User: How does a nanobody grip a surface where charged side chains, greasy patches and exposed backbone lie side by side? The target is the aldehyde-activating protein of Seohaeicola zhoushanensis.

Target sequence: MRFTLRDAPESFGACHCTICQRISGGVNLSFNVEAAQIEITGLDAVRSYRSSEWAERSFCGTCGANLWYRSVTPSDAPHGYSIAFGALDDKSGMVFAKEICVETKPAAYAFAGTHPRLTSEEAFA

Starting nanobody: QVQLQESGGGLVQAGGSLRLSCAASGNSIGGSSMGWYRQAPGKEREFVAAIAGSGRTLYADSVKGRFTISRDNAKNTVYLQMNSLKPEDTAVYYCASFFSDYWGQGTQVTVSS

Structure prediction before any mutation:
């Protein structure tokens, strides 16, 4: 399978929630795109898991690569994609702009640089 | 969908001040975390300042003590007060929501020596 973005994304971030840790196997790096930005080919190779009543997580059935998360509720609203940073072929020019859900980040590591580090309450409240 | 519009840039002499505004339309910025980033010609885009929904602020070392980020939720607007401007502050300044990875056109700040 392949996906193409209409416009190159400009930044990405880390989510440290426990679900994102389990899905990514450690550190979840992702960026958000609107549904209109993404065009997907080879959908028959994509495997999806409904992780909650509002969320669907997808991976490549051929190679096992983590692909994206998307909200599936409300069903009548446009839904964007949170795309795994590692699934993008060209990462040039992208800025590591934020970390969220830092209250569940393991203390064993830290990212360098100056950028906001937010709890889930600060990010979503 | 939130749309962000930066304004307040311009030409200013070194030592001067400018106040940048970031007005949101479509939806309230409410308790969302907001930030300012900048990109000088030939350089990578860099973090300048952020304000969390709680009001907690964070600044890049290069602007600490000179720049102040603030928000007015009633006006759905984030501000960047820039004092003691230096030629090195010349850049396009971008406002961003922490949940959008597509940024606007920005506002040009030019600091002459």
């Amino acid at each position: 399978m392949r996906f193409t973005l209409r416009d190159a994304p400009e930044s990405f971030g880390a989510c440290h929630c426990t679900i994102c840790q389990r899905i990514s196997g450690g550190v979840n790096l992702s960026f958000n795109v609107e549904a209109a930005q993404i065009e997907i080919t080879g959908l028959d190779a994509v495997r999806s898991y409904r992780s909650s009543e509002w969320a669907e997580r997808s991976f490549c059935g051929t190679c096992g690569a983590n692909l994206w998360y998307r909200s599936v509720t409300p069903s009548d609203a446009p839904h964007g994609y949170s795309i795994a940073f590692g699934a993008l072929d060209d990462k040039s020019g992208m800025v590591f702009a934020k970390e969220i859900c830092v209250e569940t980040k393991p203390a064993a590591y830290a990212f360098a640089g100056t950028h906001p580090r937010l709890t889930s309450e600060e990010a979503f409240a | 969908q939130v749309q962000l519009q930066e304004s307040g840039g311009g030409l200013v002499q070194a030592g001067g001040s400018l106040r940048l505004s970031c007005a949101a339309s479509g939806n309230s910025i409410g308790g969302s975390s907001m930030g300012w980033y900048r990109q000088a010609p030939g350089k990578e885009r860099e973090f300048v300042a952020a304000i969390a929904g709680s009001g907690r602020t964070l600044y890049a070392d290069s602007v600490k003590g000179r720049f102040t980020i603030s928000r007015d939720n009633a006006k759905n607007t984030v501000y960047l007060q820039m004092n003691s401007l230096k030629p090195e502050d010349t850049a396009v300044y971008y406002c961003a929501s922490f949940f959008s990875d597509y940024w606007g056109q920005g506002t040009q700040v030019t600091v002459s020596s």

Expert: It has to replace the water around polar groups with suitable partners while covering the nonpolar ones. All structures and binding effects here are computed from modelled interfaces, not measured. Numbering runs sequentially along each chain, without an antibody scheme.

User: The starting design is the first running best. Which way does Gly31Asn/Tyr59Ser/Phe98Glu shift affinity? Binder Gly31 and Tyr59 make no steady contact, while Phe98, in CDR3, rests against target Lys98, Pro116 and Leu118.

Expert: Downward; predicted affinity drops, and no reliable binding arrangement emerges. A carboxylate may suit that largely nonpolar patch poorly, though any of the mutations could be responsible.

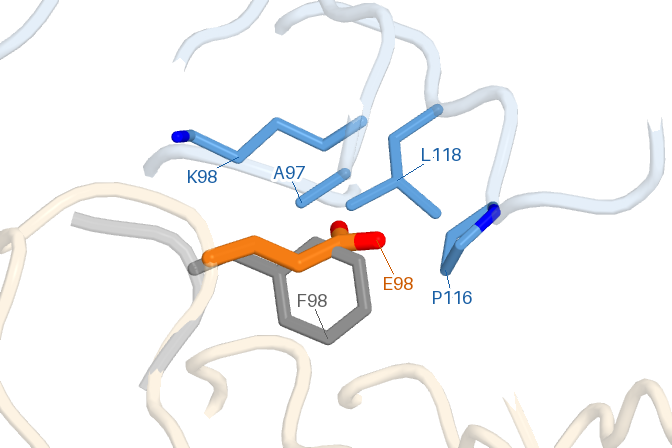
Phe98Glu, overlaid on the earlier pose, near target Lys98, Pro116 and Leu118, with the old side chain gray, the new one orange and target residues blue. Dashes in these pictures mark polar contacts in a single prediction; the description keeps to bonds found in a majority of the models.

User: How does Ser33Phe/Arg56Lys compare with the running best? Binder Ser33 in CDR1 and Arg56 in CDR2 only graze target Glu122.

Expert: It is predicted to bind better and becomes the running best. Phe33 covers target Pro116 and Leu118, while Lys56 lies against Glu122 and forms a salt bridge. Both nonpolar burial and charge pairing could contribute.

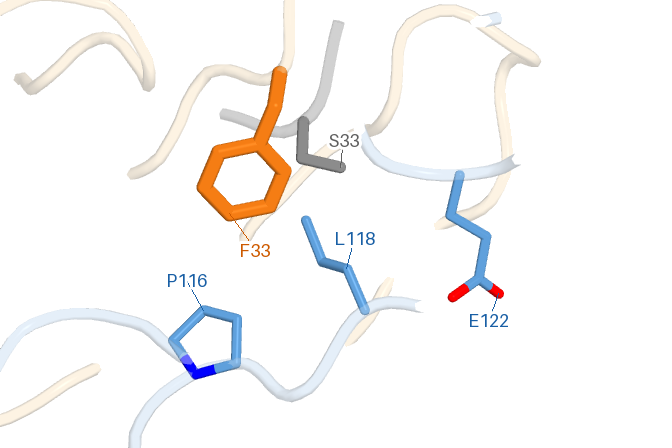
Ser33Phe beside target Pro116, Leu118 and Glu122.

User: Does Lys56Arg/Phe99Met outperform the running best? Binder Lys56 has that salt bridge, and Phe99 in CDR3 brushes target Asn32 and Ala123.

Expert: No, they perform alike in the predictions, so neither mutation is kept. Arg56 also pairs with target Glu122, and Met99 just reaches Asn32. Either positive side chain seems to serve at 56.

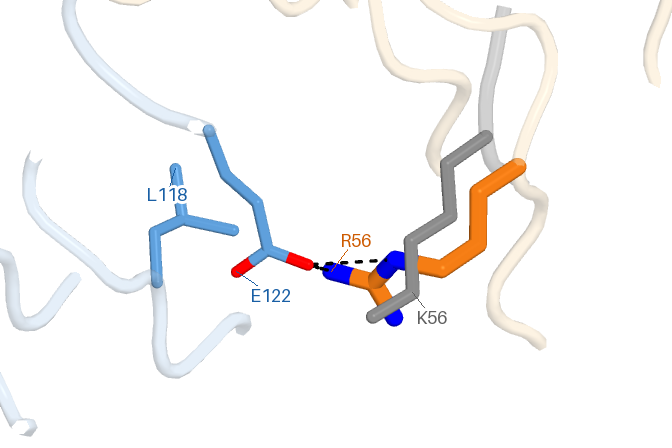
Lys56Arg near target Leu118 and Glu122.

User: True or false: Phe33Leu/Asp101His would boost affinity. Binder Phe33 covers target Pro116 and Leu118. Asp101, in CDR3, hydrogen-bonds to target Ser11 and the backbones of Glu10 and Asn32, sits against Phe31 and salt-bridges Lys98.

Expert: False; predicted affinity falls sharply, with no dependable pose. Histidine's ring may not fit the close polar surroundings of 101, but its effect cannot be separated from that of Leu33.

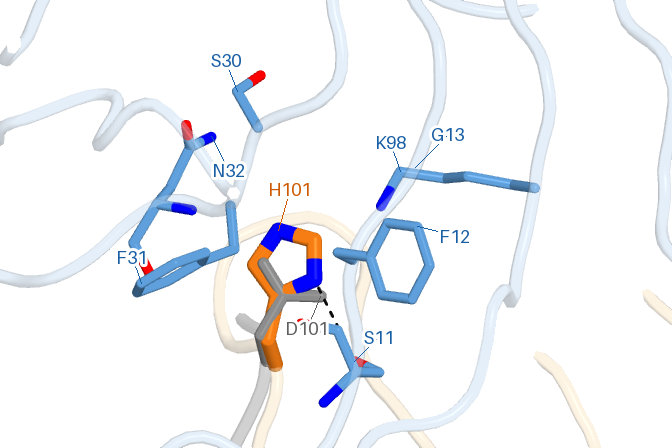
Asp101His among target Ser11, Phe31, Asn32 and Lys98.

User: Is Phe99Met alone an improvement? Binder Phe99 has only glancing contact with target Asn32 and Ala123.

Expert: No; predicted binding is neither better nor worse, and Phe99 stays. Methionine merely skims target Asn32, so neither side chain appears to contribute much in this setting.

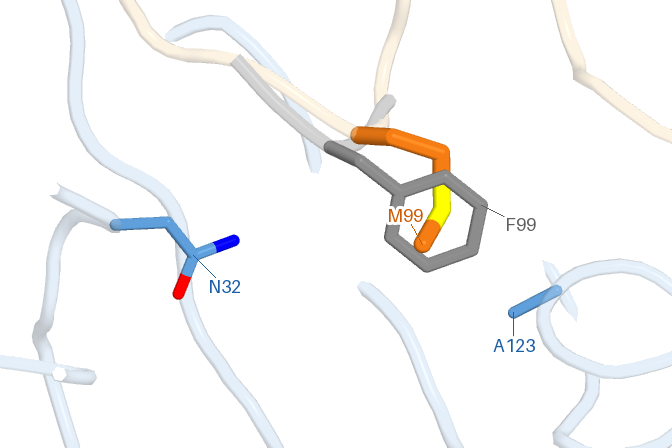
Phe99Met near target Asn32 and Ala123.

User: Predict the direction for Lys56His/Leu58Ile/Phe98His. Binder Lys56 pairs with target Glu122, Leu58 in CDR2 grazes Pro116 and Leu118, and Phe98 now leans on target Lys98, Ile100 and Ala123.

Expert: Steeply downward; affinity likely drops, and the model cannot place the binder with confidence. Mostly neutral histidine would weaken the charge pair at 56 and make 98 more polar, while isoleucine changes the shape at 58. Any of these could matter.

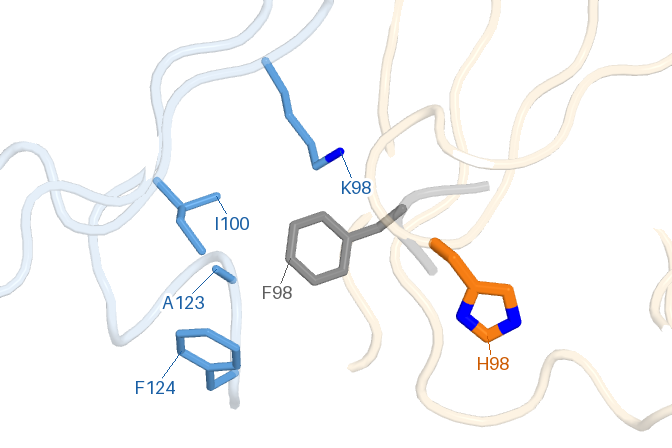
Phe98His near target Lys98, Ile100, Ala123 and Phe124.

User: How does Gly31Asn/Asp101Ser/Tyr102Ile compare? Binder Gly31 has no steady partner, and Asp101 has its polar network. Tyr102, in CDR3, hydrogen-bonds to the backbone of target Asp7 and lies along Asp7, Ala8, Pro9, Val33 and Gln37.

Expert: It falls short of the running best in predicted affinity. Asn31 finds no partner. Ser101 keeps target Phe31 and the backbone bonds but loses Ser11 and Lys98, Ile102 only brushes Glu10, and binder Trp103 loses its hydrogen bond to target Ser11. The cost may come from any part of this thinner interface.

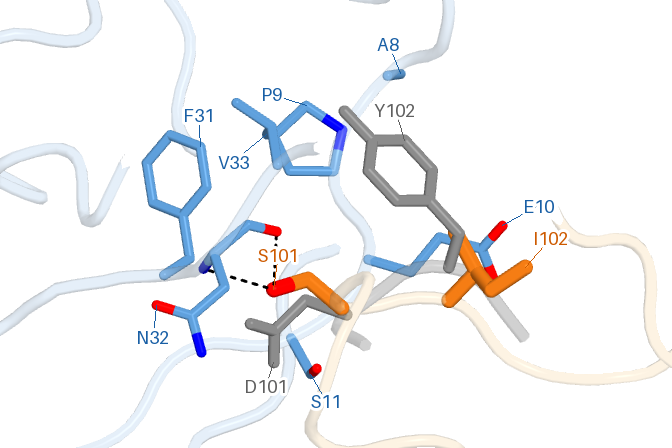
Asp101Ser and Tyr102Ile near target Pro9, Glu10, Ser11, Phe31 and Asn32.

User: Does Ala52Ser outperform the running best? Binder Ala52, in CDR2, just reaches target Glu122.

Expert: No, predicted binding is about the same, and alanine stays. Serine makes no steady contact, so its hydroxyl apparently gains nothing.

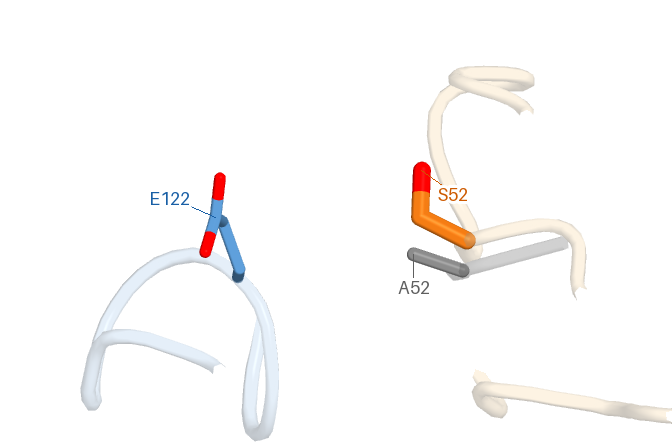
Ala52Ser near target Glu122.

User: True or false: Phe33Asn/Ala52Leu/Phe99Met would raise affinity. Binder Phe33 covers target Pro116 and Leu118, Ala52 grazes Glu122, and Phe99 brushes Asn32 and Ala123.

Expert: True; predicted affinity rises greatly, making this the running best. Leu52 settles against target Leu118 and Glu122, while Asn33 lightly touches those and Ala123. Met99 gains a backbone hydrogen bond to target Asn32 and nestles against Ile100, Ala123 and Phe124, although binder Tyr102 leaves target Gln37. Phe99Met alone was neutral, so the mutations may cooperate, with a smaller residue at 33 making room for the others.

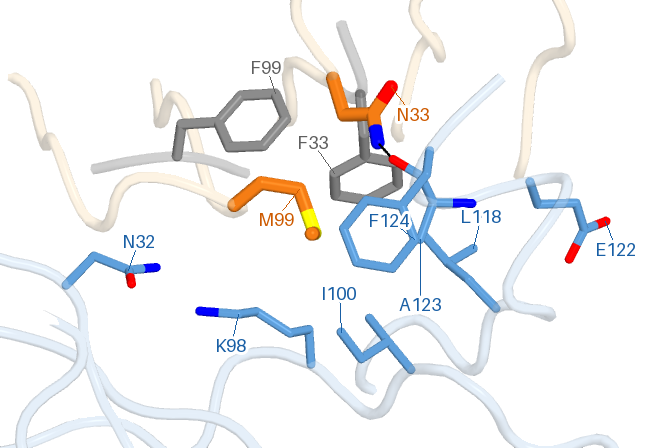
Phe99Met and Phe33Asn near target Asn32, Ile100, Leu118, Ala123 and Phe124.

User: Is Ser100Tyr an improvement? Binder Ser100, in CDR3, makes slight contact with target Asn32.

Expert: No, a predicted regression, so serine stays. Tyrosine touches target Asn32 just as lightly, and the contacts do not explain the loss.

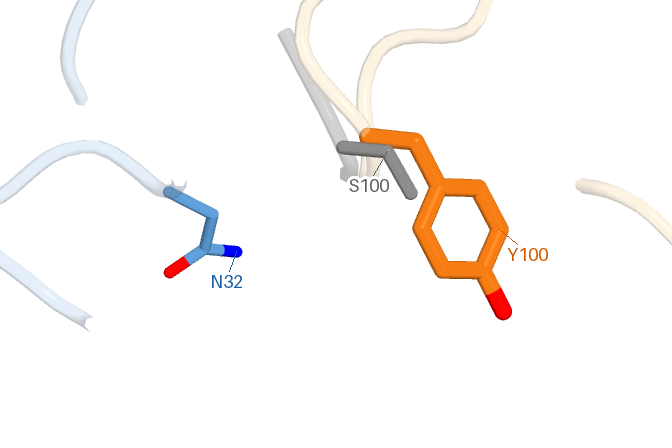
Ser100Tyr near target Asn32.

User: Which way does Asn33Ser/Phe98Asp/Tyr102Lys move affinity? Binder Asn33 skims target Leu118, Glu122 and Ala123. Phe98 makes a backbone hydrogen bond to target Lys98 and rests on it, Pro116 and Leu118. Tyr102 now hydrogen-bonds to target Glu34.

Expert: Far downward in the predictions, with no trustworthy pose. Opposite charges are available nearby for both Asp98 and Lys102, but pairing may not repay the cost of stripping away their water. No single mutation can be blamed.

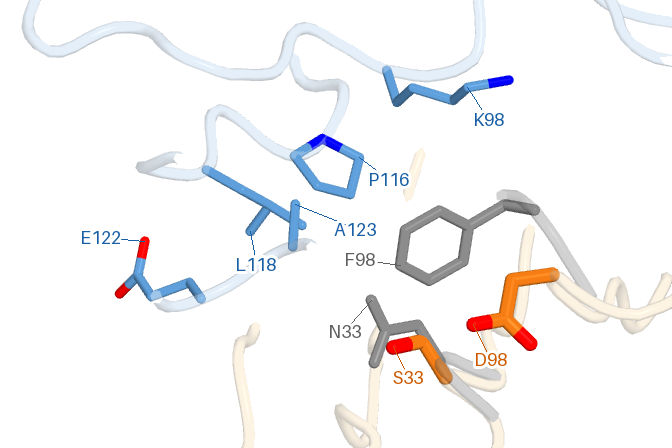
Phe98Asp and Asn33Ser, overlaid on the earlier pose, near target Lys98, Pro116, Leu118 and Glu122.

User: How does Asp101Ser alone compare? Binder Asp101 hydrogen-bonds to target Ser11 and the Asn32 backbone, touches Phe31 and pairs with Lys98.

Expert: It closely matches the running best in predicted affinity, and aspartate stays. Serine keeps target Phe31 and forms backbone hydrogen bonds with Glu10, Ser11 and Asn32. Binder Gln1 gains contact with target Glu34, and Tyr102 with Gln37, while the Arg45 salt bridge to target Glu10 and the Trp103 hydrogen bond to Ser11 disappear. The charge at 101 seems dispensable when a small polar residue preserves backbone pairing.

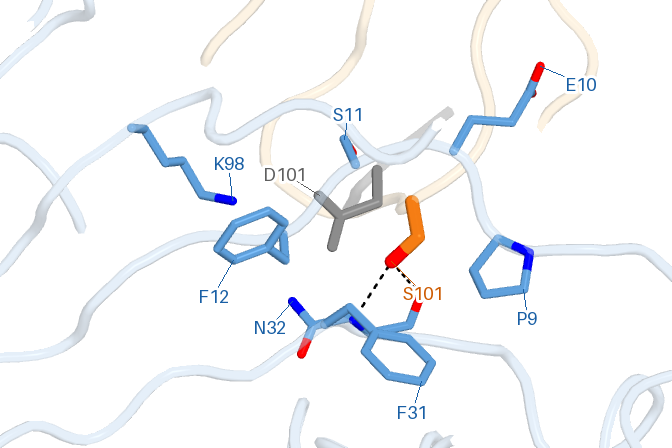
Asp101Ser among target Glu10, Ser11, Phe31, Asn32 and Lys98.

User: Does Leu58Gly outperform the running best? Binder Leu58 only grazes target Pro116 and Leu118.

Expert: No, it is predicted to underperform badly. Gly58 has no steady contact, though binder Tyr102 regains target Gln37. Such small contact changes hardly explain the drop; leucine may support the shape of CDR2, which flexible glycine would loosen.

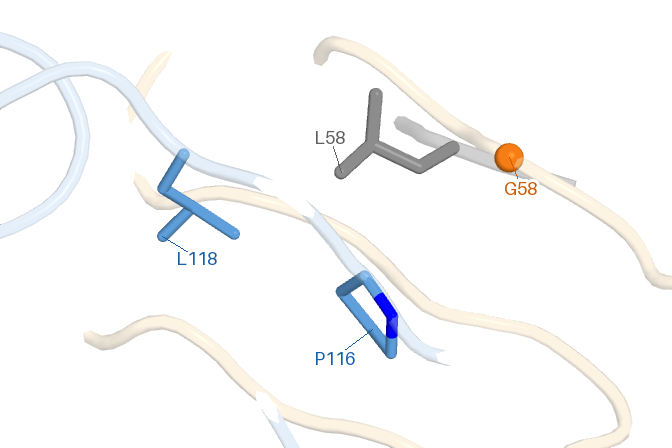
Leu58Gly near target Pro116 and Leu118.

User: True or false: Asp101Leu would boost affinity. Binder Asp101 still engages target Ser11, Phe31, Asn32 and Lys98.

Expert: False; predicted affinity plunges, and no convincing pose remains. Since serine is tolerated, lost charge is unlikely to be the whole cause. Leucine probably crowds polar groups without offering them side-chain hydrogen bonds.

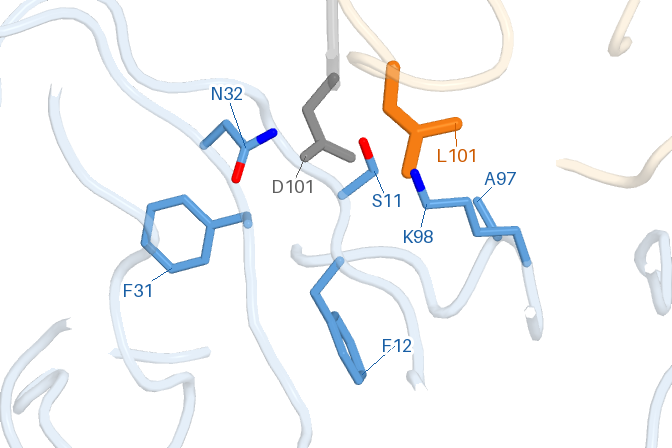
Asp101Leu among target Ser11, Phe31, Asn32 and Lys98.

User: Is Asn33Asp/Leu58Arg an improvement? Binder Asn33 lightly touches target Leu118, Glu122 and Ala123, and Leu58 brushes Pro116 and Leu118.

Expert: No, a large predicted regression, with the binder's placement uncertain. Asp33 might repel target Glu122, and Arg58 would bring charge to a nonpolar patch. Either could account for it.

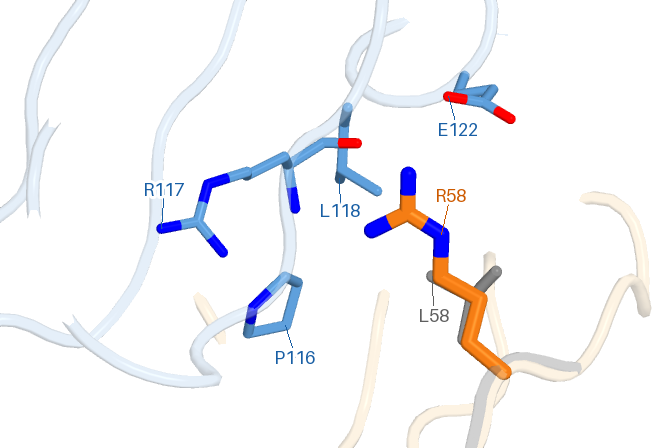
Leu58Arg, overlaid on the earlier pose, near target Pro116, Arg117, Leu118 and Glu122.

User: Predict the direction for Asp101Met, which replaces the binder's link to target Ser11, Phe31, Asn32 and Lys98.

Expert: Downward; affinity likely drops a long way. Met101 makes a backbone hydrogen bond to target Ser11 and lies against Ser11, Phe12, Ala97 and Lys98. It gives up Phe31, Asn32 and the salt bridge, and binder Arg45 loses target Glu10. Nonpolar contact seems a poor substitute for a compact polar fit.

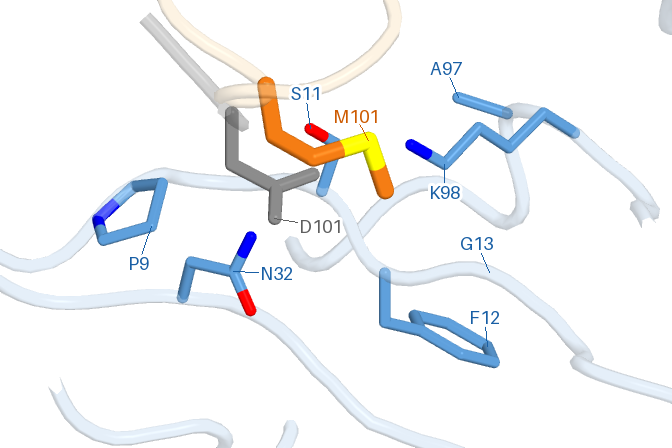
Asp101Met among target Ser11, Phe12, Asn32, Ala97 and Lys98.

User: How does Asp101His/Tyr102Lys compare? Binder Asp101 holds the same network, and Tyr102 hydrogen-bonds to target Glu34.

Expert: It falls far short in predicted affinity and yields no settled pose. That fits a dislike of bulk at 101, although Lys102 may share the blame.

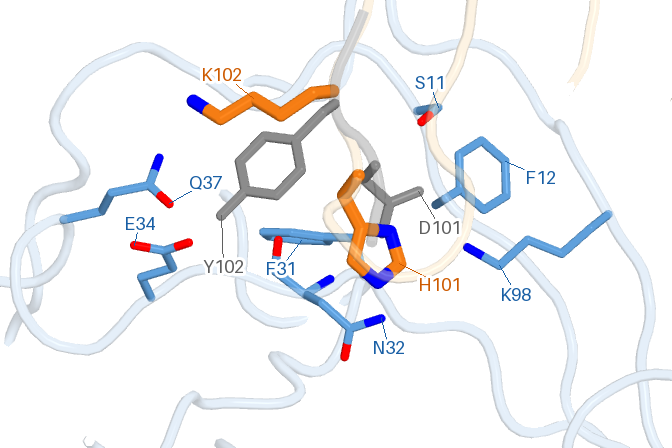
Asp101His and Tyr102Lys, overlaid on the earlier pose, near target Ser11, Asn32, Glu34 and Lys98.

User: Does Leu52Ala/Ser100Tyr outperform the running best? Binder Leu52 rests on target Leu118 and Glu122, and Ser100 skims Asn32.

Expert: No, predicted binding is much weaker, and no pose is reliable. Ser100Tyr alone costs less, which suggests that Leu52 supplies useful packing beyond alanine's reach.

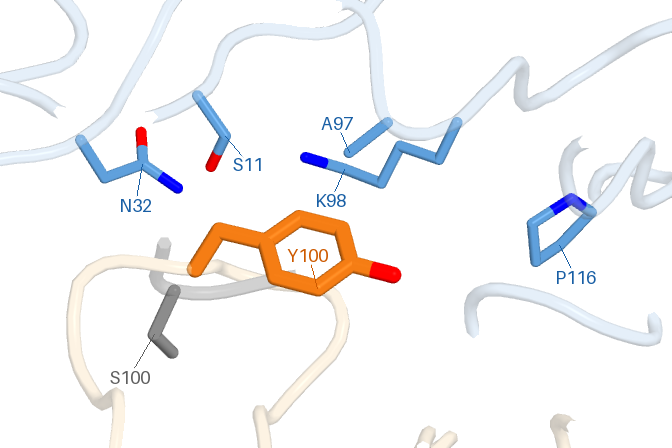
Ser100Tyr near target Ser11, Asn32, Ala97 and Lys98.

User: True or false: Phe98Leu would raise affinity. Binder Phe98 has a backbone hydrogen bond to target Lys98 and lies against it, Pro116 and Leu118.

Expert: True; predicted affinity goes up, and this becomes the running best. Leu98 keeps the backbone bond and target Pro116, while binder Gln1 gains contact with target Glu34. Leucine itself touches less, so the contacts do not fully explain the gain; a smaller nonpolar side chain may fit more comfortably.

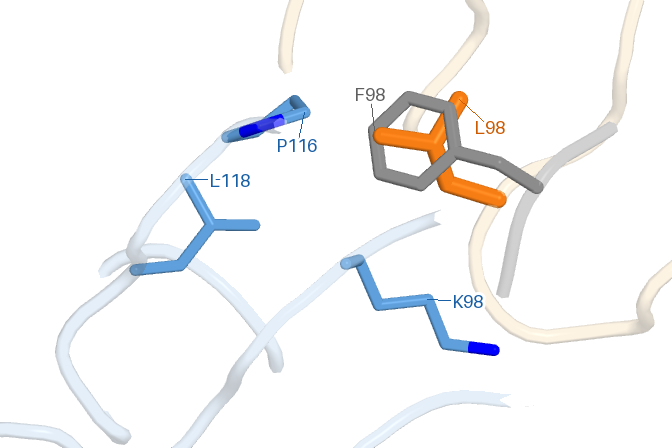
Phe98Leu near target Lys98, Pro116 and Leu118.

User: Which design comes out best, and what does this target want?

Expert: The best carries Ser33Asn/Ala52Leu/Arg56Lys/Phe98Leu/Phe99Met. It is predicted to bind far better than the start, with a confidently modelled interface.

Final sequence: QVQLQESGGGLVQAGGSLRLSCAASGNSIGGSNMGWYRQAPGKEREFVAAILGSGKTLYADSVKGRFTISRDNAKNTVYLQMNSLKPEDTAVYYCASLMSDYWGQGTQVTVSS

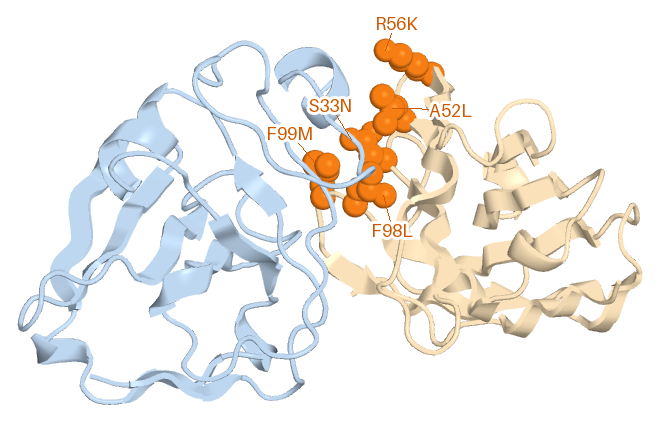
The final complex, with the target pale blue, the binder pale orange and side chains that differ from the start as orange spheres.

The predictions favor a CDR3 that pairs with the target through backbone hydrogen bonds and modestly sized side chains. Binder Leu98 bonds to target Lys98 and covers Pro116, while Met99 bonds to Asn32 and contacts Lys98, Ile100 and Ala123. Binder position 101 favors small, polar aspartate or serine beside target Phe31 and Asn32, and Tyr102 hydrogen-bonds to target Glu34.

Around target Leu118 and Glu122, they favor binder Leu52 for packing, lysine or arginine at 56 for the salt bridge, and leucine kept at 58. Asn33 hydrogen-bonds to the backbone of target Ala123, though its benefit, like that of Met99, appears only in combination. The framework also contributes: binder Tyr37 meets target Ala97, Arg45 meets Val95, Phe47 covers Thr114 through Pro116, and Trp103 lies on Glu10 and Ser11.

The predictions argue against large nonpolar residues at binder position 101, glycine at 58 and tyrosine at 100. Histidine at 101, polar or acidic residues at 98 and replacements for Tyr102 also look unfavorable, though that evidence comes only from combined mutations.